Biochemist: The target is a bacterial DUF4031 domain-containing protein, with this sequence: MKPLNRKPRLTYYCDKNRHLVCTPYSRENLDKMADRLGIGRHWFHKHHYDIPARRIGEIMNKCTIVSSKDIVRIIRNEYE

The starting nanobody, numbered sequentially along its chain, is: EVQLVESGGGLVQAGGSLRLSCVASGITISGRTLAWYRQPPGNERDWVATIIKDVGVYADSVKGRFTVSRDNAKNTLYLQMNSLEPEDTATYYCWDHKLNIWGQGTLVTVSS

Folding the sequences together gives this model.
């Protein structure tokens, strides 16, 4: 029996500037992450989503918090 | 019973500094997500800073001037406010994310 509603596995990362990305990194996966977190597309900013201020506690608890340098590495697919 | 009690507010000249304290009772603040909000006179409550997993996250208007921190031994959340501007005048509130509880607030007035 195949599972219904199977979703790809994503790992969420954020930094102290409320920049939110995921691995595996791609625009498609960023949009999937946003959908799962209930974040609208207007929070998207070139290479990342921003976390709404009112939802910091909810969303950042679901993330691995990393440096802004690490966010750049993830965007470049250079993060382990 | 859980309480958050802010203190350290007062009158300060522009360019000055203050440190606000929020003493918690009924909970242990270690590892908790806590925040500072402020309500300027006649305005809505605005987010200032959040501490989450010991990382400080700040509103753009206070970045580089304000620092949120905690002292687990004293069960106290701090907001260090430097380079104060008249626009920082507000009642400052401590907030606990998990329980959605607020302190009573402490008034900060920044004169020019």
């Amino acid at each position: 029996m195949k599972p219904l509603n199977r979703k790809p596995r994503l790992t969420y990362y954020c930094d102290k500037n409320r920049h939110l990305v995921c691995t595996p990194y791609s625009r498609e996966n960023l949009d999937k992450m946003a959908d799962r977190l209930g974040i609208g597309r207007h929070w998207f900013h070139k290479h990342h989503y921003d976390i709404p201020a009112r939802r910091i506690g909810e969303i950042m608890n679901k993330c691995t918090i990393v440096s802004s340098k690490d966010i750049v590495r993830i965007i470049r697919n250079e993060y382990e | 019973e859980v309480q958050l009690v802010e203190s350290g507010g007062g009158l300060v000249q522009a360019g000055g500094s203050l440190r606000l304290s929020c003493v918690a009772s009924g909970i242990t603040i270690s590892g908790r997500t806590l925040a500072w909000y402020r309500q300027p006179p006649g305005n809505e409550r605005d987010w200032v800073a959040t501490i989450i997993k010991d990382v400080g996250v700040y509103a753009d208007s206070v970045k580089g001037r304000f620092t949120v921190s905690r002292d687990n031994a004293k069960n106290t959340l701090y907001l260090q406010m430097n380079s104060l501007e008249p626009e920082d005048t507000a009642t400052y509130y401590c907030w606990d994310h998990k329980l959605n509880i607020w302190g009573q607030g402490t008034l900060v007035t920044v004169s020019s």

All structures and binding effects here are computed predictions, not measurements.

What does the first step, Ile52Leu in the nanobody's CDR2, do?

Structural biologist: It ranks worse. Ile52 rests against the target's helical Ile56, Gly57 and Met60. Leucine is equally hydrophobic but branches farther out, so shape may matter, though the variant has no reliable pose.

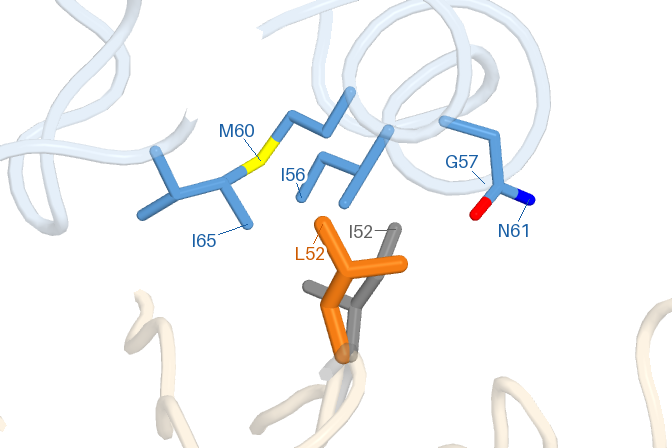
Ile52Leu overlaid on the earlier pose near target Ile56, Gly57 and Met60, with the old side chain gray, the new orange and target residues blue. These views use one predicted model apiece and draw its polar contacts as dashes; some don't hold up in repeat predictions, and the text doesn't count them.

Biochemist: And Val55Gln, in the same loop?

Structural biologist: That brings a large predicted loss. Val55 lies against target Lys16, and longer, polar glutamine may suit that nonpolar contact poorly. The variant's placement is uncertain.

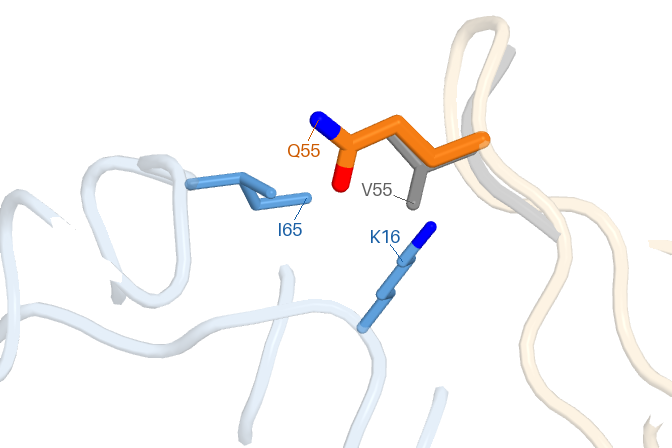
Val55Gln on the earlier pose, beside target Lys16 and Ile65.

Biochemist: What about Gly56Glu, Val57Thr and His97Tyr together?

Structural biologist: They score far below the start, with no dependable pose. Originally, Gly56 grazes target Lys16, Val57 meets target Arg18, Ile56 and Met60, and CDR3's His97 touches target Gly57. Threonine's hydroxyl might be unwelcome in that hydrophobic patch, but no substitution is isolated.

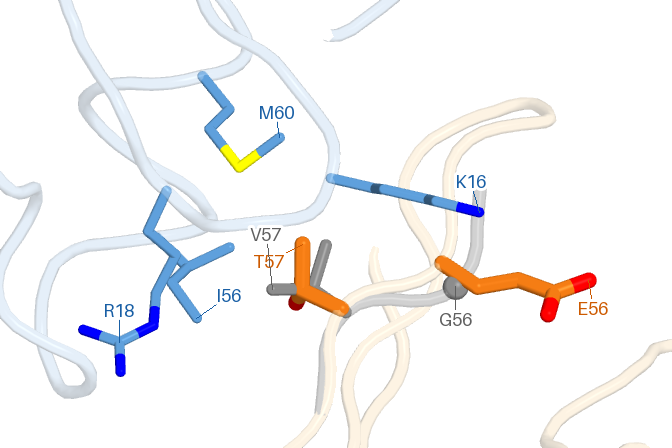
Val57Thr and Gly56Glu on the earlier pose, near target Lys16, Arg18, Ile56 and Met60.

Biochemist: How do Thr33Ile, Thr50Val and Gly56Ser fare?

Structural biologist: They are predicted to weaken binding greatly. CDR1's Thr33 skims target Gly57 and Asn61, while CDR2's Thr50 leans on target Ile56. Added bulk or a lost hydroxyl could matter, but the variant cannot be placed reliably.

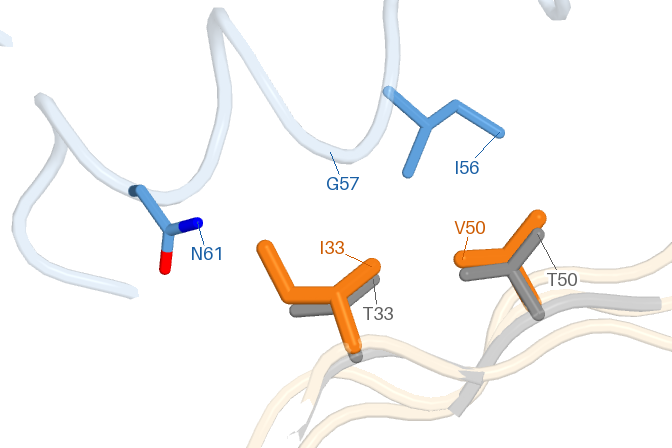
Thr33Ile and Thr50Val on the earlier pose, by target Ile56, Gly57 and Asn61.

Biochemist: What does Ile52Val do?

Structural biologist: It ranks about level, so the starting design stays. Valine, one carbon shorter, keeps target Ile56 and Met60 but lets go of Gly57, apparently at little cost.

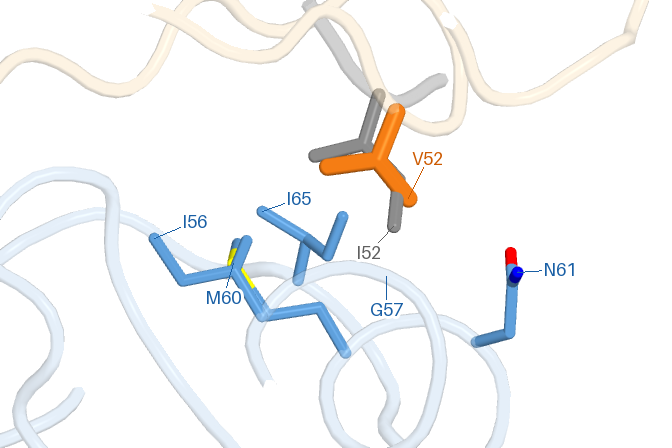
Ile52Val beside target Ile56, Gly57 and Met60.

Biochemist: And Lys53Asn in CDR2?

Structural biologist: That variant is predicted to bind far more weakly. Lys53 hydrogen-bonds to the backbone of target Cys63 and lies along target Ile65. Asparagine is probably too short to do both, though its pose is unresolved.

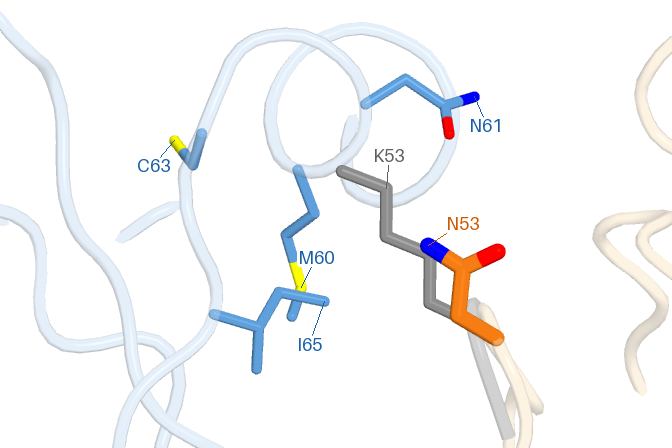
Lys53Asn on the earlier pose, near target Cys63 and Ile65.

Biochemist: What happens with Thr33Gly?

Structural biologist: It gives a predicted gain and becomes the best design so far. Glycine only brushes target Gly57, but contacts appear elsewhere: Lys53 hydrogen-bonds to target Asn61's backbone, and CDR3's Trp95 and His97 meet target Arg54 and Glu58, respectively. Removing the side chain may let the surfaces settle closer.

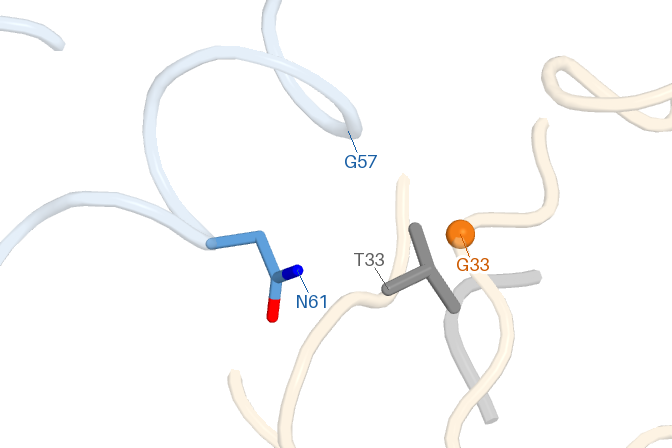
Thr33Gly opposite target Gly57 and Asn61.

Biochemist: And Ile52Val, now with Gly33 in place?

Structural biologist: It scores above the best design so far and is kept. Valine retains isoleucine's contacts with target Gly57 and Met60 and adds Asn61. Since this substitution was neutral earlier, its value seems to depend on the fit Gly33 allows.

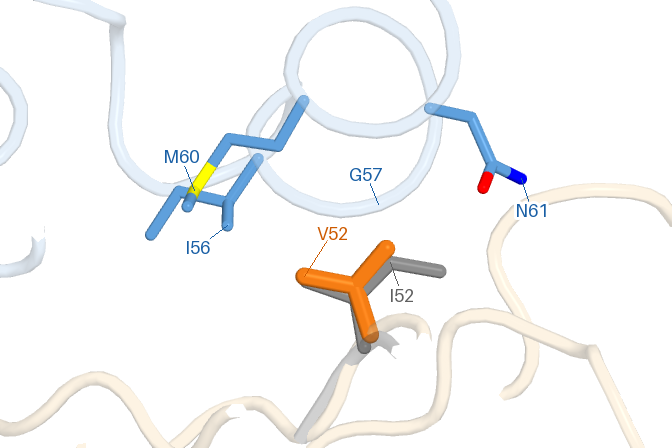
Ile52Val against target Gly57, Met60 and Asn61.

Biochemist: Next come Thr50Ser, Val52Ile and Gly56Asn.

Structural biologist: The trio ranks far worse and yields no trustworthy pose. It reverses the last substitution, trims a methyl from the residue touching target Ile56, and adds a side chain near target Lys16. Their shares cannot be separated.

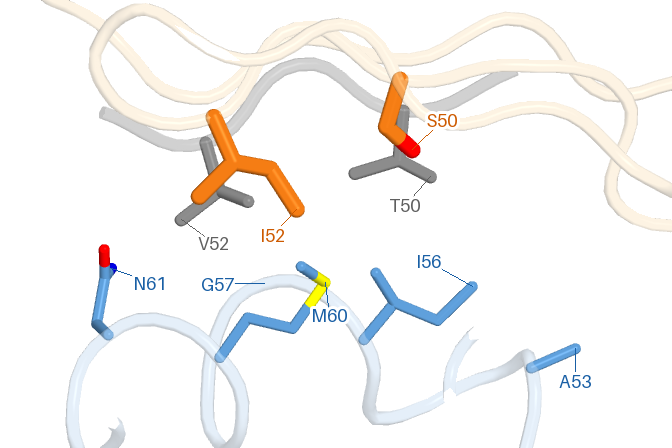
Val52Ile and Thr50Ser near target Ile56, Gly57, Met60 and Asn61.

Biochemist: What of Gly33Asn, Thr50Pro and Lys53Tyr?

Structural biologist: The predicted loss is large, and the binding geometry uncertain. They fill the space facing target Gly57, constrain the backbone beside target Ile56, and remove the lysine that bonds to target Cys63. Any of these could hurt.

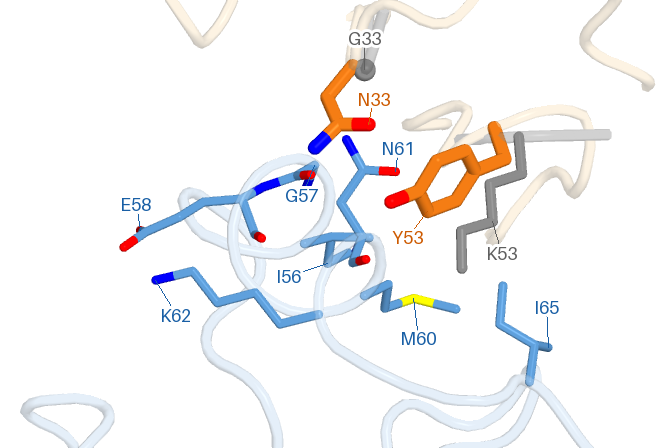
Lys53Tyr and Gly33Asn on the earlier pose, near target Gly57, Asn61 and Ile65.

Biochemist: How about Arg32Asn, Asp54Gly and His97Glu?

Structural biologist: Together they are predicted to strengthen binding, and all three carry forward. In CDR1, Arg32 had no lasting contact, whereas Asn32 hydrogen-bonds to target Asn61. CDR2 position 54 makes no steady contact either way. Histidine 97 lay against target Gly57 and Glu58; glutamate hydrogen-bonds to both backbones and rests on target Arg55 and Gly57.

A carboxylate suits the exposed backbone NH groups at a helix's start, which may offset the like charge of target Glu58 and the loss of nanobody Asn100's bond to target Arg54. Still, no single substitution can take the credit.

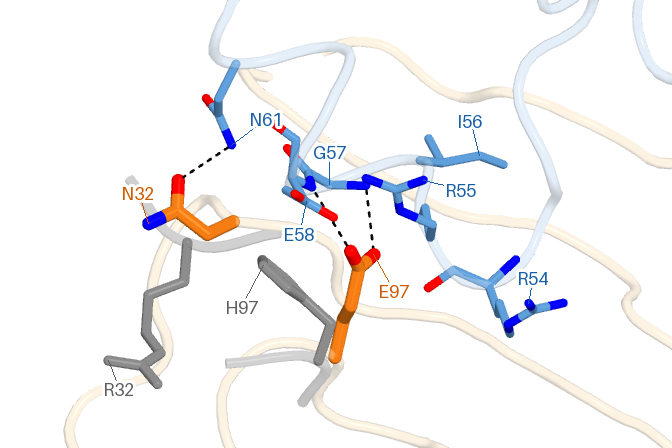
His97Glu and Arg32Asn with target Arg55, Gly57, Glu58 and Asn61.

Biochemist: What does Lys53Val do?

Structural biologist: It scores far below the best design so far. The nanobody adopts another pose, with Val53 against target Asp70, Arg73, Ile74 and Tyr79. Lysine's contacts with target Asn61, Cys63 and Ile65 are gone, suggesting that its long, amine-tipped chain anchors the original arrangement.

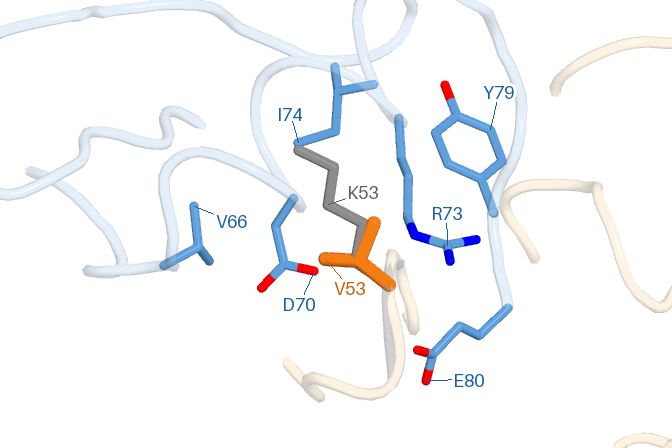
Lys53Val, with the old binder laid onto the new pose, by target Asp70, Arg73, Ile74 and Tyr79.

Biochemist: And Gly33Val, Val55Ile and Gly56Arg?

Structural biologist: That combination is predicted to bind much more weakly, without a credible pose. All three add bulk: opposite target Gly57, where Val55 meets target Lys16 and Ile65, and beside Lys16, whose charge could repel arginine. Every Gly56 replacement so far has had company, so its own effect is unknown.

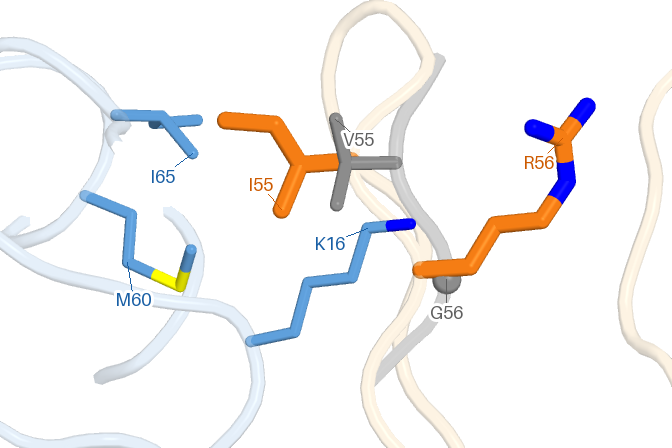
Val55Ile and Gly56Arg on the earlier pose, near target Lys16 and Ile65.

Biochemist: What about Thr50Pro alone?

Structural biologist: It ranks far worse. Proline removes a backbone NH and may distort the strand that holds Thr50 against target Ile56. No reliable pose is available to confirm that.

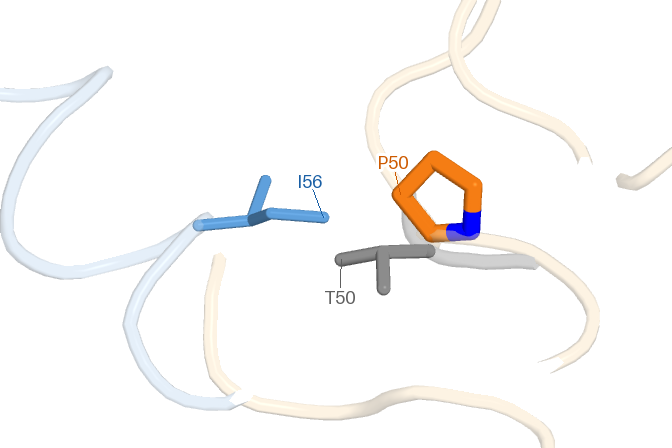
Thr50Pro on the earlier pose, beside target Ile56.

Biochemist: How does Val57Phe compare?

Structural biologist: It brings a predicted loss. Phenylalanine keeps valine's contacts with target Arg18, Ile56 and Met60 and adds Lys16, but nanobody Lys53 loses its hold on target Cys63 and Ile65. The ring seems to gain one contact by dislodging a more valuable anchor.

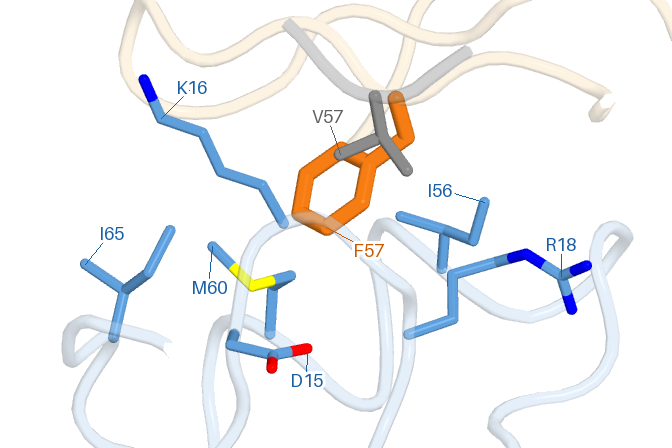
Val57Phe among target Lys16, Arg18, Ile56 and Met60.

Biochemist: And Gly31Arg in CDR1?

Structural biologist: The ranking is essentially unchanged, and Gly31 stays. Either residue only grazes target Asn61, so the long side chain probably points into solvent.

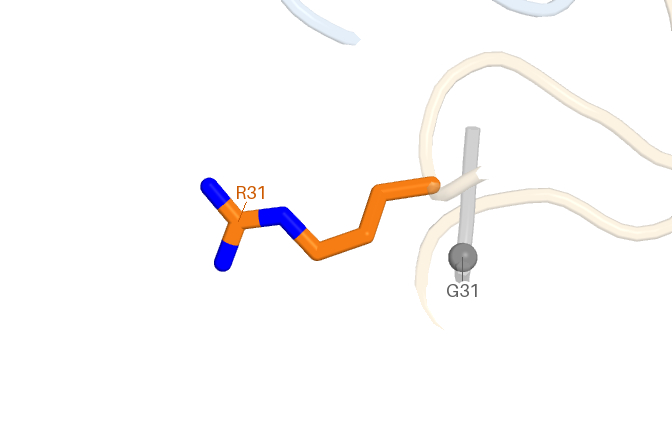
Gly31Arg, with no target residue close enough to be drawn.

Biochemist: What happens with Gly33Thr?

Structural biologist: Restoring threonine is predicted to weaken binding sharply. It presses on target Gly57, which glycine merely brushed, while Trp95 loses target Arg54 and Glu97 loses target Arg55. This fits the idea that a side chain here props CDR3 away from the target.

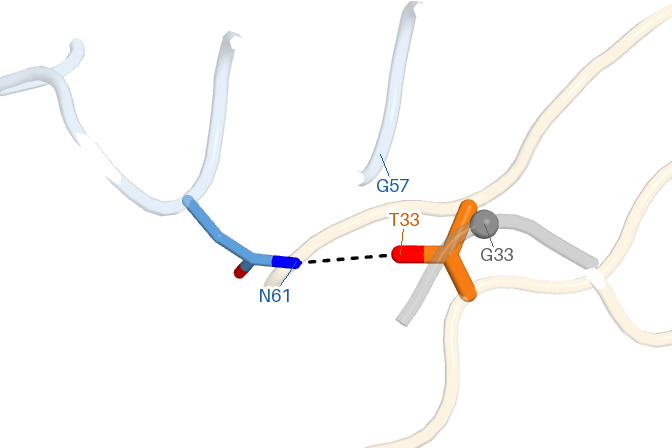
Gly33Thr facing target Gly57 and Asn61.

Biochemist: And Thr50Phe?

Structural biologist: It scores far below the best design so far. The ring adds target Gly57 to threonine's Ile56 contact, and Glu97 gains a bond to Ile56's backbone and moves away from target Glu58. However, nanobody Val57 loses target Ile56. Crowding is plausible, though the contacts alone do not explain so large a drop.

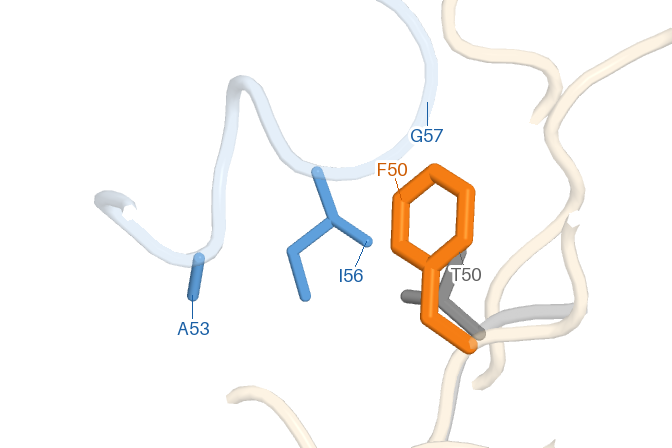
Thr50Phe near target Ala53, Ile56 and Gly57.

Biochemist: Which design is best overall?

Structural biologist: The one carrying Arg32Asn, Thr33Gly, Ile52Val, Asp54Gly and His97Glu. It ranks far better than the start, and its interface is predicted with confidence. Its sequence is: EVQLVESGGGLVQAGGSLRLSCVASGITISGNGLAWYRQPPGNERDWVATIVKGVGVYADSVKGRFTVSRDNAKNTLYLQMNSLEPEDTATYYCWDEKLNIWGQGTLVTVSS

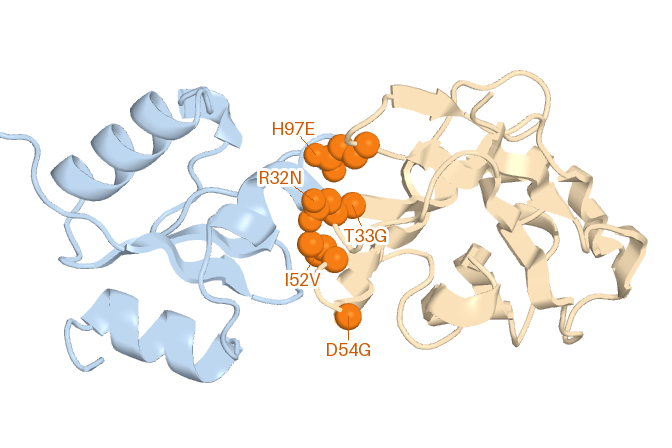
The final complex, with the target pale blue, the binder pale orange and side chains that differ from the start as orange spheres.

Biochemist: What does this target want from a binder?

Structural biologist: The predictions favor compact side chains around the target's helical Ile56, Gly57 and Met60: threonine at nanobody position 50, valines at 52 and 57, and glycine at 33 to leave room. Beside these, Val55 covers target Lys16 and Ile65, and long Lys53 reaches the backbone of target Cys63.

Polar partners at the edges, Asn32 for target Asn61 and Glu97 for the helix backbone, are favored as part of a group with Gly54. Trp95 rests on target Arg54, framework Trp47 covers target Arg18, Ala53 and Ile56, and framework Lys63 bonds to target Asn17, although none of those three was varied.

The predictions argue against refilling position 33, replacing Lys53 with a short residue, proline at 50, leucine at 52, glutamine at 55, and phenylalanine at 50 or 57. Here, an extra contact appears worthwhile only if it leaves the neighboring anchors seated.